Designing a minibinder against protein ninG

The target was protein ninG, with this sequence: MPKRKKSVRSLIKKLDKVFSEFTRKKGAIDGTEKCVTCGVRRPWKELQCGHFISRRHASVRFDSRNVAPQCARCNVFRYGEQYLFGKYVDDTYGVGTADALFEKSRESKKWSIPELEELIEHYNKLNNLDAMKTR

The starting binder had this sequence: SREKDELVAMAKRMVRDWRRKINNDEELEEVYRRVQHFLDNLDPDFWEPRQKRILQRLKRQAEELFVRVRRKVLRERRRRGQ

Folding the sequences together gives this model.
């Protein structure tokens, strides 16, 4: 009996993981990073990958402008701190970016296996930059 | 950590409060948004094994509440022409 085959659903879960790791890690200094909505500083592994527009929207799920490190209190228990998150998005990427992400979220996106595999490889590479010292 | 234990306690209270509101038809649109947000943003890799088991139980409870509140909200919207 064959084992579970690769699927779009399984690749999306894999991409979620590596994309979240990169998002929380990329700006870390001495292993710590700030929650973009409340400013608390935590080890990056203790932060979550907050989404400005919900992960349910495939078109923006892996858009780097749509995500940022957030503490669990802001992300889960303060419902994402959406007002502050939107201000962060516009402050970081330019006025109107939050609105553009909302409009983009209305578009359909069907991820293909090749697209997902390319992104997974891309973020795996970025997450392992320190490990790129092989030799 | 103590902070993660406090967050679990908050999650328990949120789920209990959502169940009460859903049972009593209170604030159904807001509860619908909040339950969906909770389910969308649970990160299993954030929690330590101790909290993970409790949160998996809360997740299943929230999933049941989501089905219930979504049905009630959609019925209310149809009754109001929305």
């Amino acid at each position: 009996m064959p084992k579970r085959k690769k699927s779009v659903r399984s690749l999306i879960k894999k991409l979620d993981k590596v994309f979240s790791e990169f998002t929380r890690k990329k700006g870390a200094i001495d292993g710590t990073e700030k929650c973009v909505t409340c400013g608390v500083r935590r080890p990056w592994k203790e932060l979550q990958c907050g989404h400005f527009i919900s992960r349910r929207h495939a078109s923006v799920r892996f858009d780097s402008r749509n995500v940022a490190p957030q503490c669990a209190r802001c992300n889960v228990f303060r419902y994402g701190e959406q007002y502050l998150f939107g201000k962060y998005v516009d402050d970081t990427y330019g006025v109107g970016t939050a609105d553009a992400l909302f409009e983009k979220s209305r578009e359909s996106k069907k991820w293909s296996i090749p697209e997902l595999e390319e992104l997974i490889e891309h973020y795996n590479k970025l997450n392992n930059l320190d490990a790129m010292k092989t030799r | 950590s103590r902070e993660k234990d406090e967050l679990v306690a908050m999650a328990k209270r949120m789920v209990r409060d959502w169940r009460r509101k859903i049972n009593n038809d209170e604030e159904l649109e807001e509860v619908y948004r909040r339950v969906q947000h909770f389910l969308d943003n649970l990160d299993p890799d954030f929690w330590e094994p101790r909290q993970k088991r409790i949160l998996q139980r809360l997740k299943r409870q929230a999933e049941e509440l989501f089905v219930r509140v979504r049905r009630k909200v959609l019925r209310e919207r149809r009754r109001r022409g929305q």

All structures and binding effects described here were predicted by computer, and none was measured in a laboratory.

Three mutations were made to the starting binder, which served as the template: E3D, M14A and D43N. The predicted outcome for binding was a decline. In the binder's first helix, Met14 had rested against target Phe77 and Tyr79, whereas alanine only grazed Tyr79. Asp3 kept the salt bridge to target Arg42, and loop residue 43 stayed marginal. Reduced cover of the aromatic rings may have mattered, but the mutations were not tested separately.

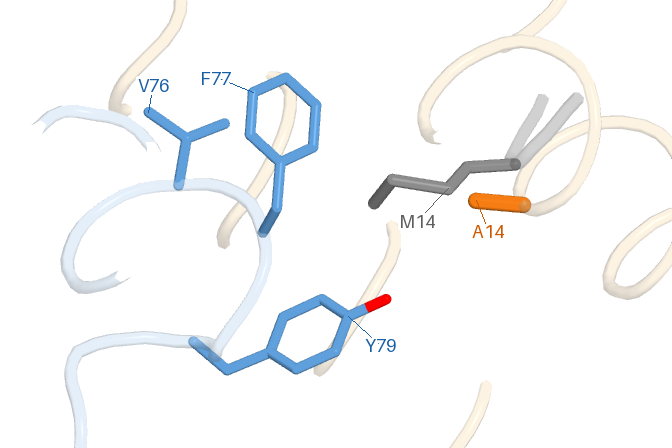
M14A beside target Val76, Phe77 and Tyr79, with the old side chain in gray, the new one in orange and the target's residues in blue. Here and below, any dashes link polar atoms that lie close in one sampled model; only those that persist from model to model count as bonds in the text.

E6L, M10I and M14L in the first helix, when compared with the template, produced looser predicted binding. Ile10 still met target Phe77, but Leu14 reached only Phe77 and no longer Tyr79. Leu6 lost the faint contact that glutamate had made with target Arg73. Branched side chains may have followed this surface less well than long, flexible methionines.

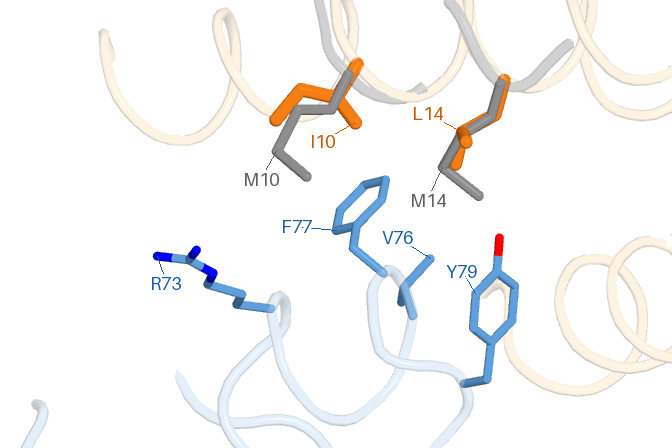
M14L and M10I with target Arg73, Val76, Phe77 and Tyr79.

The next variant combined L7Q, M10E and Q36L, and the computed consequence for complex formation was a loss. Binder Leu7 and Met10 had both lain against target Phe77, and Gln36, in the second helix, against target Arg56. The variant could not be placed reliably on the target, so its contacts were unknown. Polar groups plausibly made poorer partners for the phenyl ring.

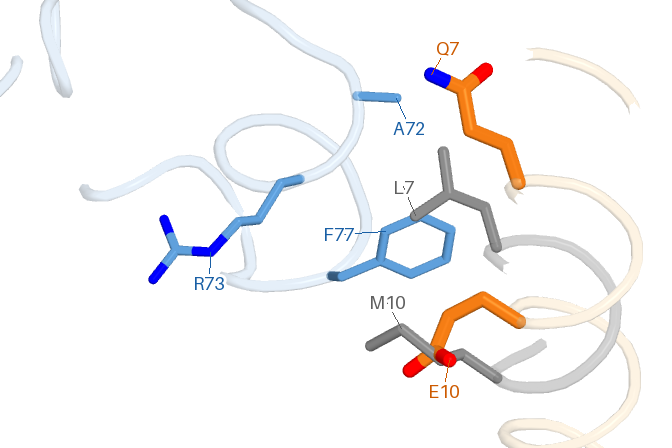
L7Q and M10E near target Ala72, Arg73 and Phe77.

In the L7I, Q36W and H37D variant, the binder's predicted hold on the target was much weaker. Again, no trustworthy arrangement of the complex emerged. In the template, second-helix His37 had hydrogen-bonded to the backbone of target Asn75 and Gly80 while leaning on Tyr79. Aspartate is shorter, negative and normally unable to donate a hydrogen bond, making it a suspect, although the bulky Trp36 or the branched Ile7 could also have interfered.

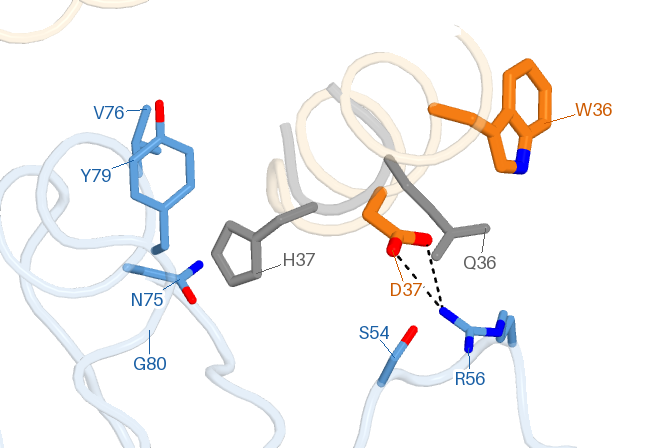
H37D and Q36W with target Ser54, Arg56, Asn75, Val76, Tyr79 and Gly80.

In comparison to the template, the binder carrying R34K, D43Y and F46Y showed essentially no change in predicted affinity. Lys34, in the second helix, lay along target Tyr79 as arginine had. In the binder's loop, Tyr43 gained contact with target Gln48 and a hydrogen bond to the backbone of Cys49, while Tyr46 kept target Glu46 and Ala72 but let go of Gln48. The new contacts brought no net benefit, and the template was retained.

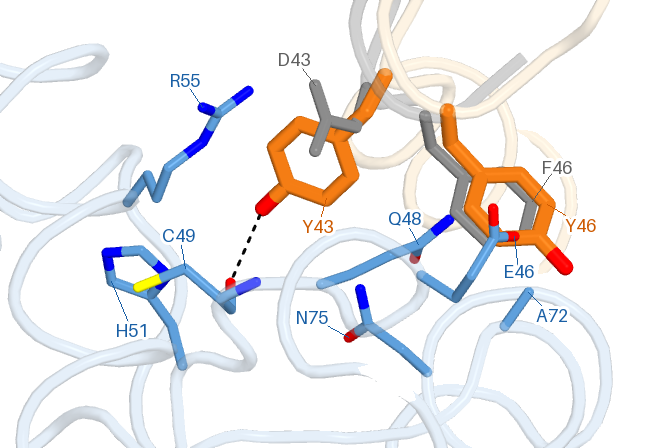
F46Y and D43Y among target Glu46, Gln48, Cys49, His51, Arg55, Ala72 and Asn75.

A single mutation, L7G, was then made to the binder, and the expected outcome for binding was a decline. Leucine had covered part of target Phe77, while glycine made no lasting contact, and binder Ala11 also slipped off that ring. New contacts formed nearby but did not compensate. Position 7 appeared to need a side chain, perhaps both to bury the ring and to steady the helix, which glycine tends to loosen.

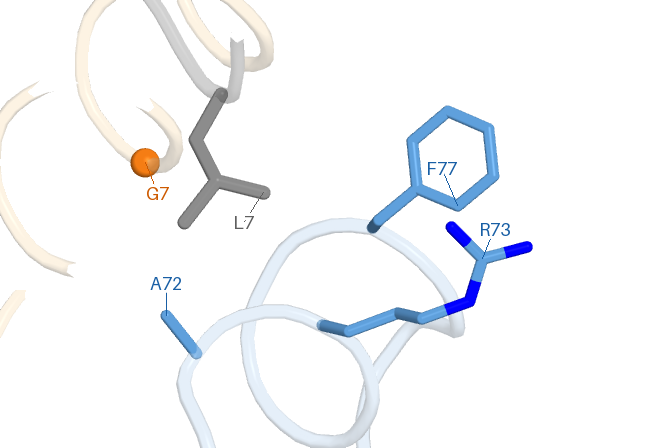
L7G beside target Ala72, Arg73 and Phe77.

L7H, R34K and I54T together produced tighter predicted binding than the template. The ring of binder His7 met target Ala72 as well as Phe77. Lys34 stayed against target Tyr79, where binder Trp18 joined it, and Thr54, in the third helix, was away from the interface. Broader packing around the aromatic residues may have helped, though binder Ala11 left Phe77 and no mutation could be credited individually. This variant became the template.

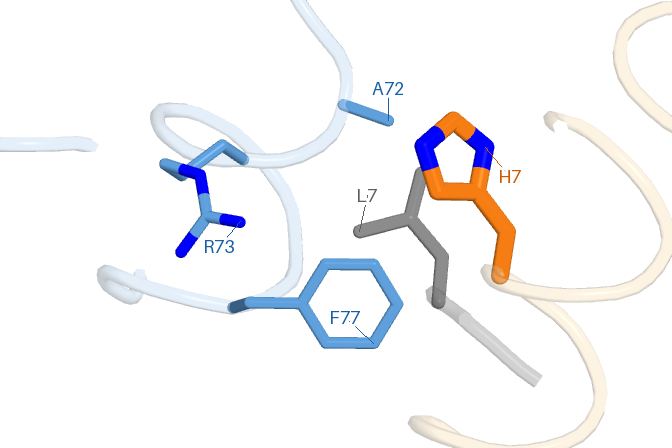
L7H with target Ala72, Arg73 and Phe77.

For A11V, K34R and Q36N, the modelled consequence for complex formation was a large loss. Binder Gln36 had both touched and hydrogen-bonded to target Arg56, and asparagine, one carbon shorter, scarcely reached it. Arg34 kept the contact with target Tyr79, and Val11 only skimmed Phe77, like the alanine before it. Lost reach at position 36 was one reasonable explanation, although binder Met14 also came off Tyr79.

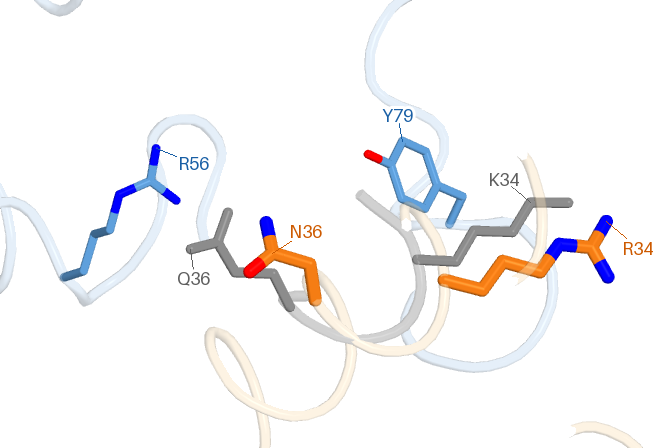
K34R and Q36N with target Arg56 and Tyr79.

In the W47Y variant, the binder's predicted hold on the target was stronger. This loop tryptophan had made no persistent contact, and tyrosine only brushed target Ala72 and Phe77. Elsewhere, binder Leu42 settled against target Val76, and an unfavorable approach between binder Glu3 and target Glu46 disappeared, though binder Asp40 lost its hydrogen bond to target Ser54. The smaller ring probably acted indirectly, by letting the binder sit differently. W47Y was carried forward into the template.

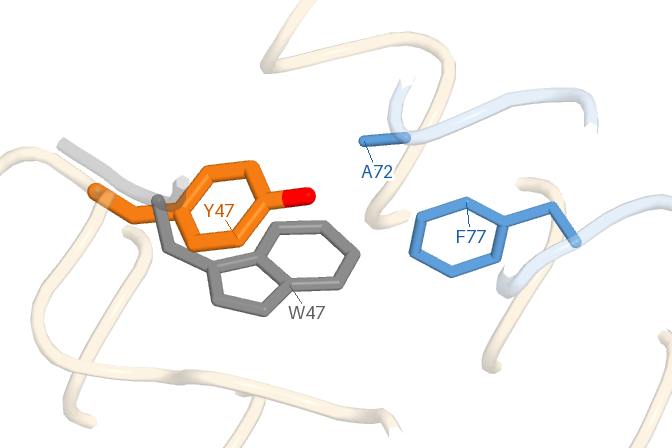
W47Y near target Ala72 and Phe77, with the old binder overlaid on the new pose.

Relative to this template, the binder carrying H7N, M10E and V35L showed a loss of predicted affinity. Asn7 and Glu10 both still touched target Phe77, and Glu10 added a salt bridge to target Arg78, while residue 35 stayed out of contact. However, the hydrogen bonds from binder Trp18 to target Tyr79 and from binder Gln36 to target Arg56 were lost. The salt bridge may not have repaid those losses and the cost of placing a charge against a hydrophobic ring.

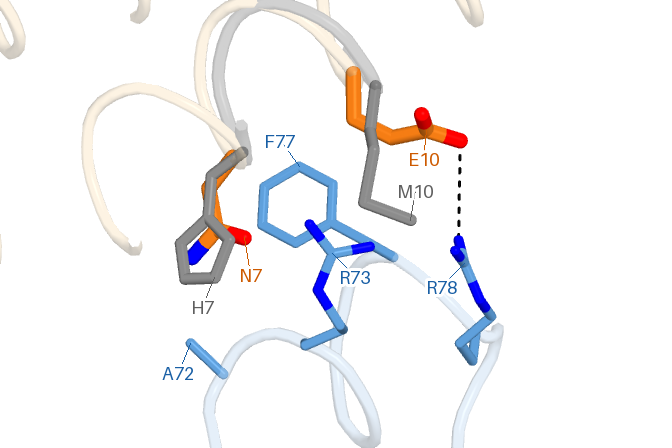
H7N and M10E with target Ala72, Arg73, Phe77 and Arg78.

The binder next received H7L alone, and the computed outcome for binding was no appreciable change. Histidine had touched target Phe77, and leucine reached Arg73 as well. Binder Glu6 formed a salt bridge with Arg73 and Ala11 returned to Phe77, but binder Trp18 lost its hydrogen bond to Tyr79 and Leu42 left Val76. These exchanges seemed to cancel, and the template kept His7.

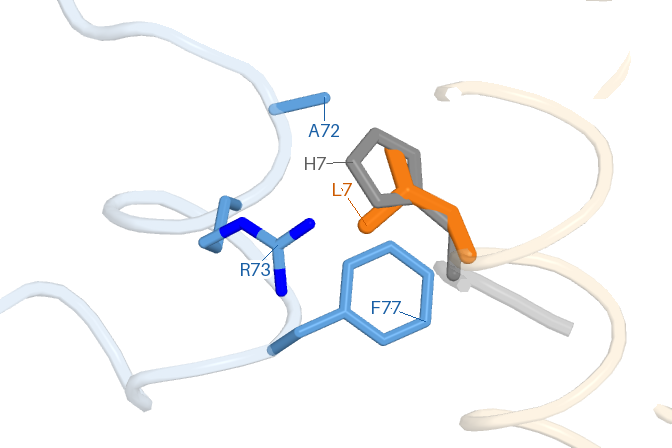
H7L next to target Ala72, Arg73 and Phe77.

H7L combined with L55M and E63Q produced tighter predicted binding than the template. Leu7 again lay against target Arg73 and Phe77, with much the same neighboring exchanges. Met55 and Gln63, both in the binder's third helix, had no sustained contact with the target. Since H7L alone had been neutral, the gain presumably depended on one or both of them, in a way the contacts did not explain. All three mutations entered the template.

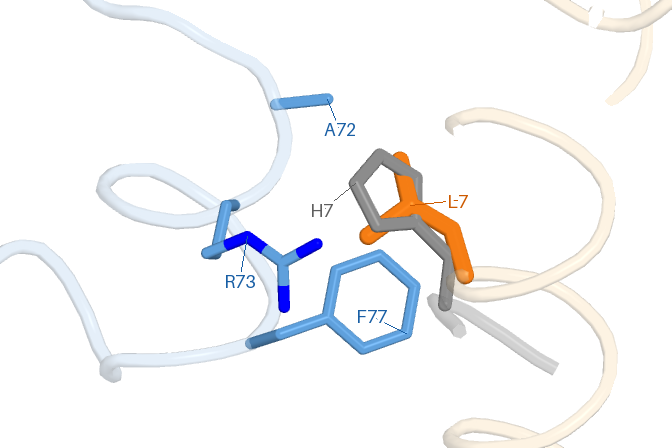
H7L in the variant with L55M and E63Q, shown with target Ala72, Arg73 and Phe77.

With M14N, R53K and R79A, the predicted consequence for complex formation was little or no difference. Asn14 only grazed target Phe77 and Tyr79, which methionine had covered, while binder His37 gained contact with target Val76. The two third-helix positions lay outside the interface. Close packing at position 14 thus looked dispensable in this setting, a caution against blaming earlier declines on that position alone. The template stayed as it was.

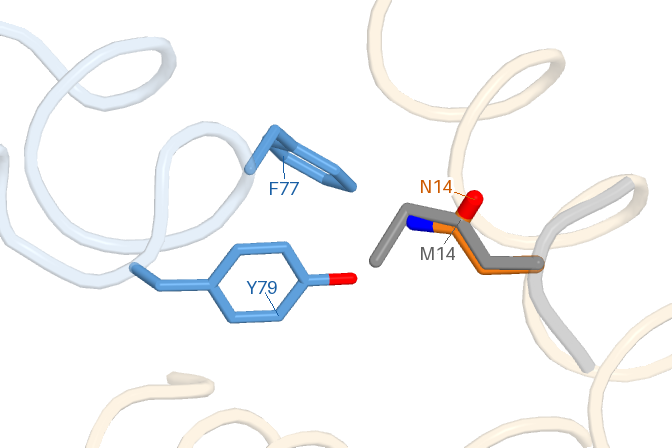
M14N with target Phe77 and Tyr79.

In the E6R, M10N and F38H variant, the binder's modelled hold on the target was far weaker. Arg6 reversed the charge that had paired with target Arg73, and the salt bridge from binder Glu3 to target Arg42 vanished too. Asn10 remained on target Phe77, but second-helix His38 hardly met target Val76, against which phenylalanine had rested. Lost charge pairing and poorer hydrophobic packing could both have contributed.

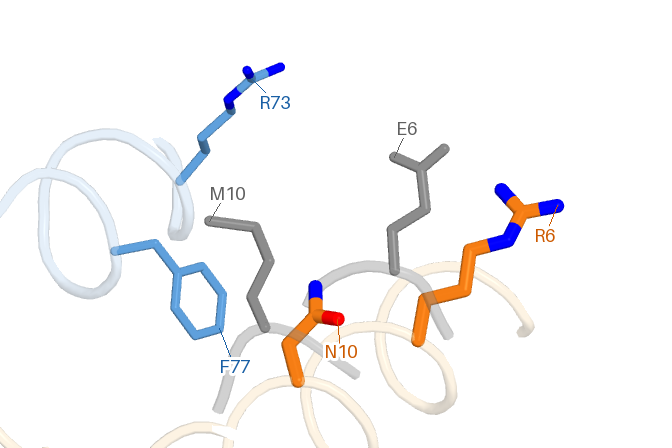
M10N and E6R with target Arg73 and Phe77.

In comparison to the template, the binder carrying E3D, M14Q and Q36K showed lower expected affinity. The shorter Asp3 this time failed to pair with target Arg42, and Gln14 kept target Phe77 but lost Tyr79. Lys36 replaced a hydrogen bond to target Arg56 with a nearby positive charge. Repulsion there was a likely contributor, although it was not isolated.

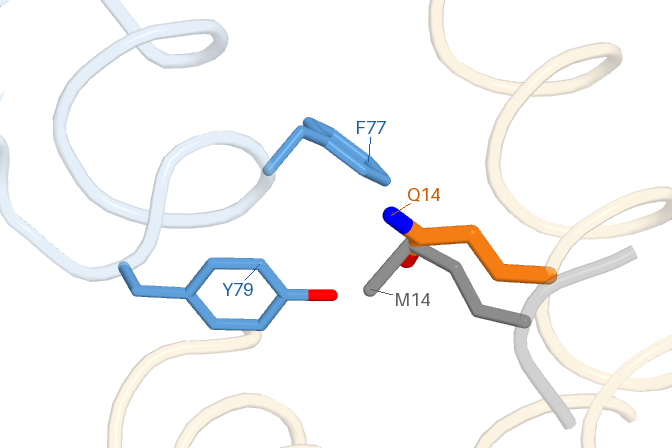
M14Q beside target Phe77 and Tyr79.

Three further mutations were made to the binder: L7M, H37L and N41Y. The predicted outcome was a steep decline. Met7 kept leucine's contacts and added target Ala72. Tyr41, replacing a barely engaged second-helix asparagine, reached target Gly50, His51 and Asn75 and hydrogen-bonded to the His51 backbone. Yet Leu37, though still against target Tyr79, could not reproduce histidine's hydrogen bond to the Asn75 backbone, and binder Asp40 lost its salt bridge to target Arg56. Those polar links seemed to be worth more than the added contacts.

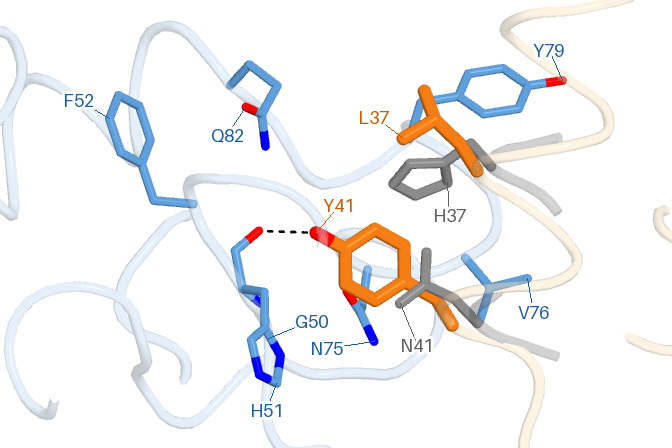
N41Y and H37L among target Gly50, His51, Phe52, Asn75, Val76, Tyr79 and Gln82.

A11G, D40N and L42G, when compared with the template, produced much looser predicted binding. Second-helix Asn40 preserved the backbone hydrogen bond with target Arg55, but the neutral amide lost both the salt bridge and the packing with Arg56. Gly11 largely withdrew from target Phe77, and loop residue 42 remained marginal. The missing charge and the flexibility of two glycines may each have played a part.

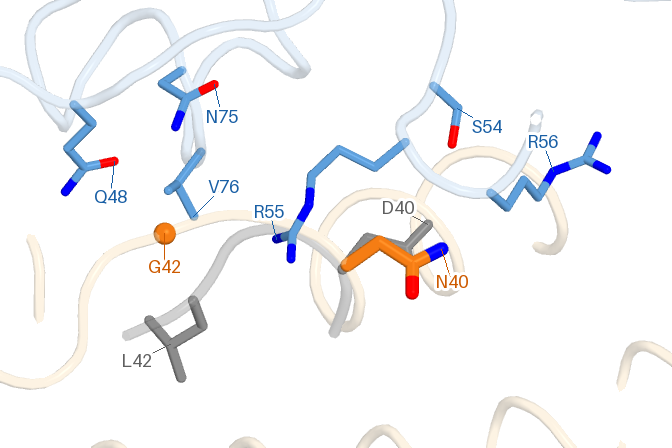
D40N and L42G with target Gln48, Ser54, Arg55, Arg56, Asn75 and Val76.

For R79A alone, the computed consequence for complex formation was no clear difference. Neither arginine nor alanine engaged the target from this position near the end of the binder's third helix, which was consistent with the neutral result. The mutation was not kept.

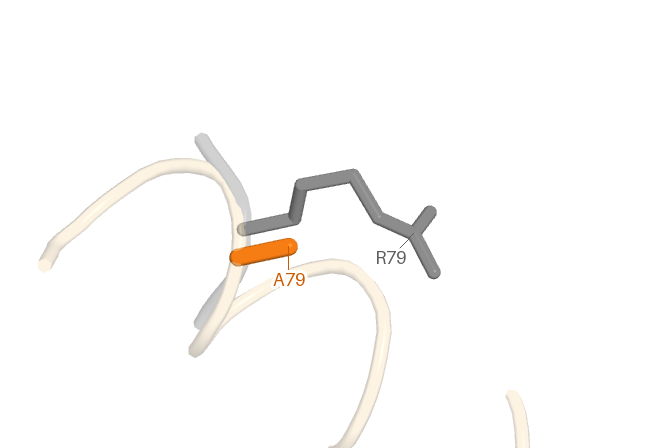
R79A in the binder, with no target residue close enough to be drawn.

The best design overall was the template formed by adding H7L, L55M and E63Q. It was predicted to bind far better than the start, with a confidently modelled interface. Because position 7 had returned to leucine, its net mutations were R34K, W47Y, I54T, L55M and E63Q.

Its sequence was: SREKDELVAMAKRMVRDWRRKINNDEELEEVYRKVQHFLDNLDPDFYEPRQKRTMQRLKRQAQELFVRVRRKVLRERRRRGQ

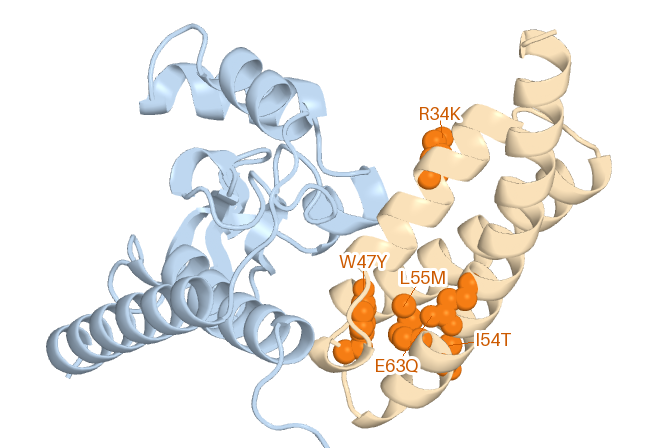
The whole final complex, with the target in pale blue, the binder in pale orange and the side chains that differ from the start as orange spheres.

The predictions favored a largely hydrophobic binder surface over target Val76, Phe77 and Tyr79. Phe77 was covered by binder Leu7, Met10, Ala11 and Met14, with histidine serving about equally well at position 7 and asparagine tolerated at 14 in one combination. Binder Met14, Trp18 and Lys34 met Tyr79, and Phe38 met Val76. In the binder's loop, Phe46 lay against target Glu46, Gln48 and Ala72, and tyrosine was preferred to tryptophan at position 47.

Around this patch, the predictions favored acidic or hydrogen-bonding side chains of sufficient reach: binder Glu3 for target Arg42, Glu6 for Arg73, Gln36 and Asp40 for Arg56, and His37 for the Asn75 backbone. They argued against glycine at position 7 and, less certainly because the mutations came in groups, against glutamate at 10, positive charges facing the target's arginines, a shorter side chain at 36, and replacement of His37, Phe38 or Asp40. Extra contacts alone did not ensure better predicted binding, and the variants that improved it had all kept these second-helix residues.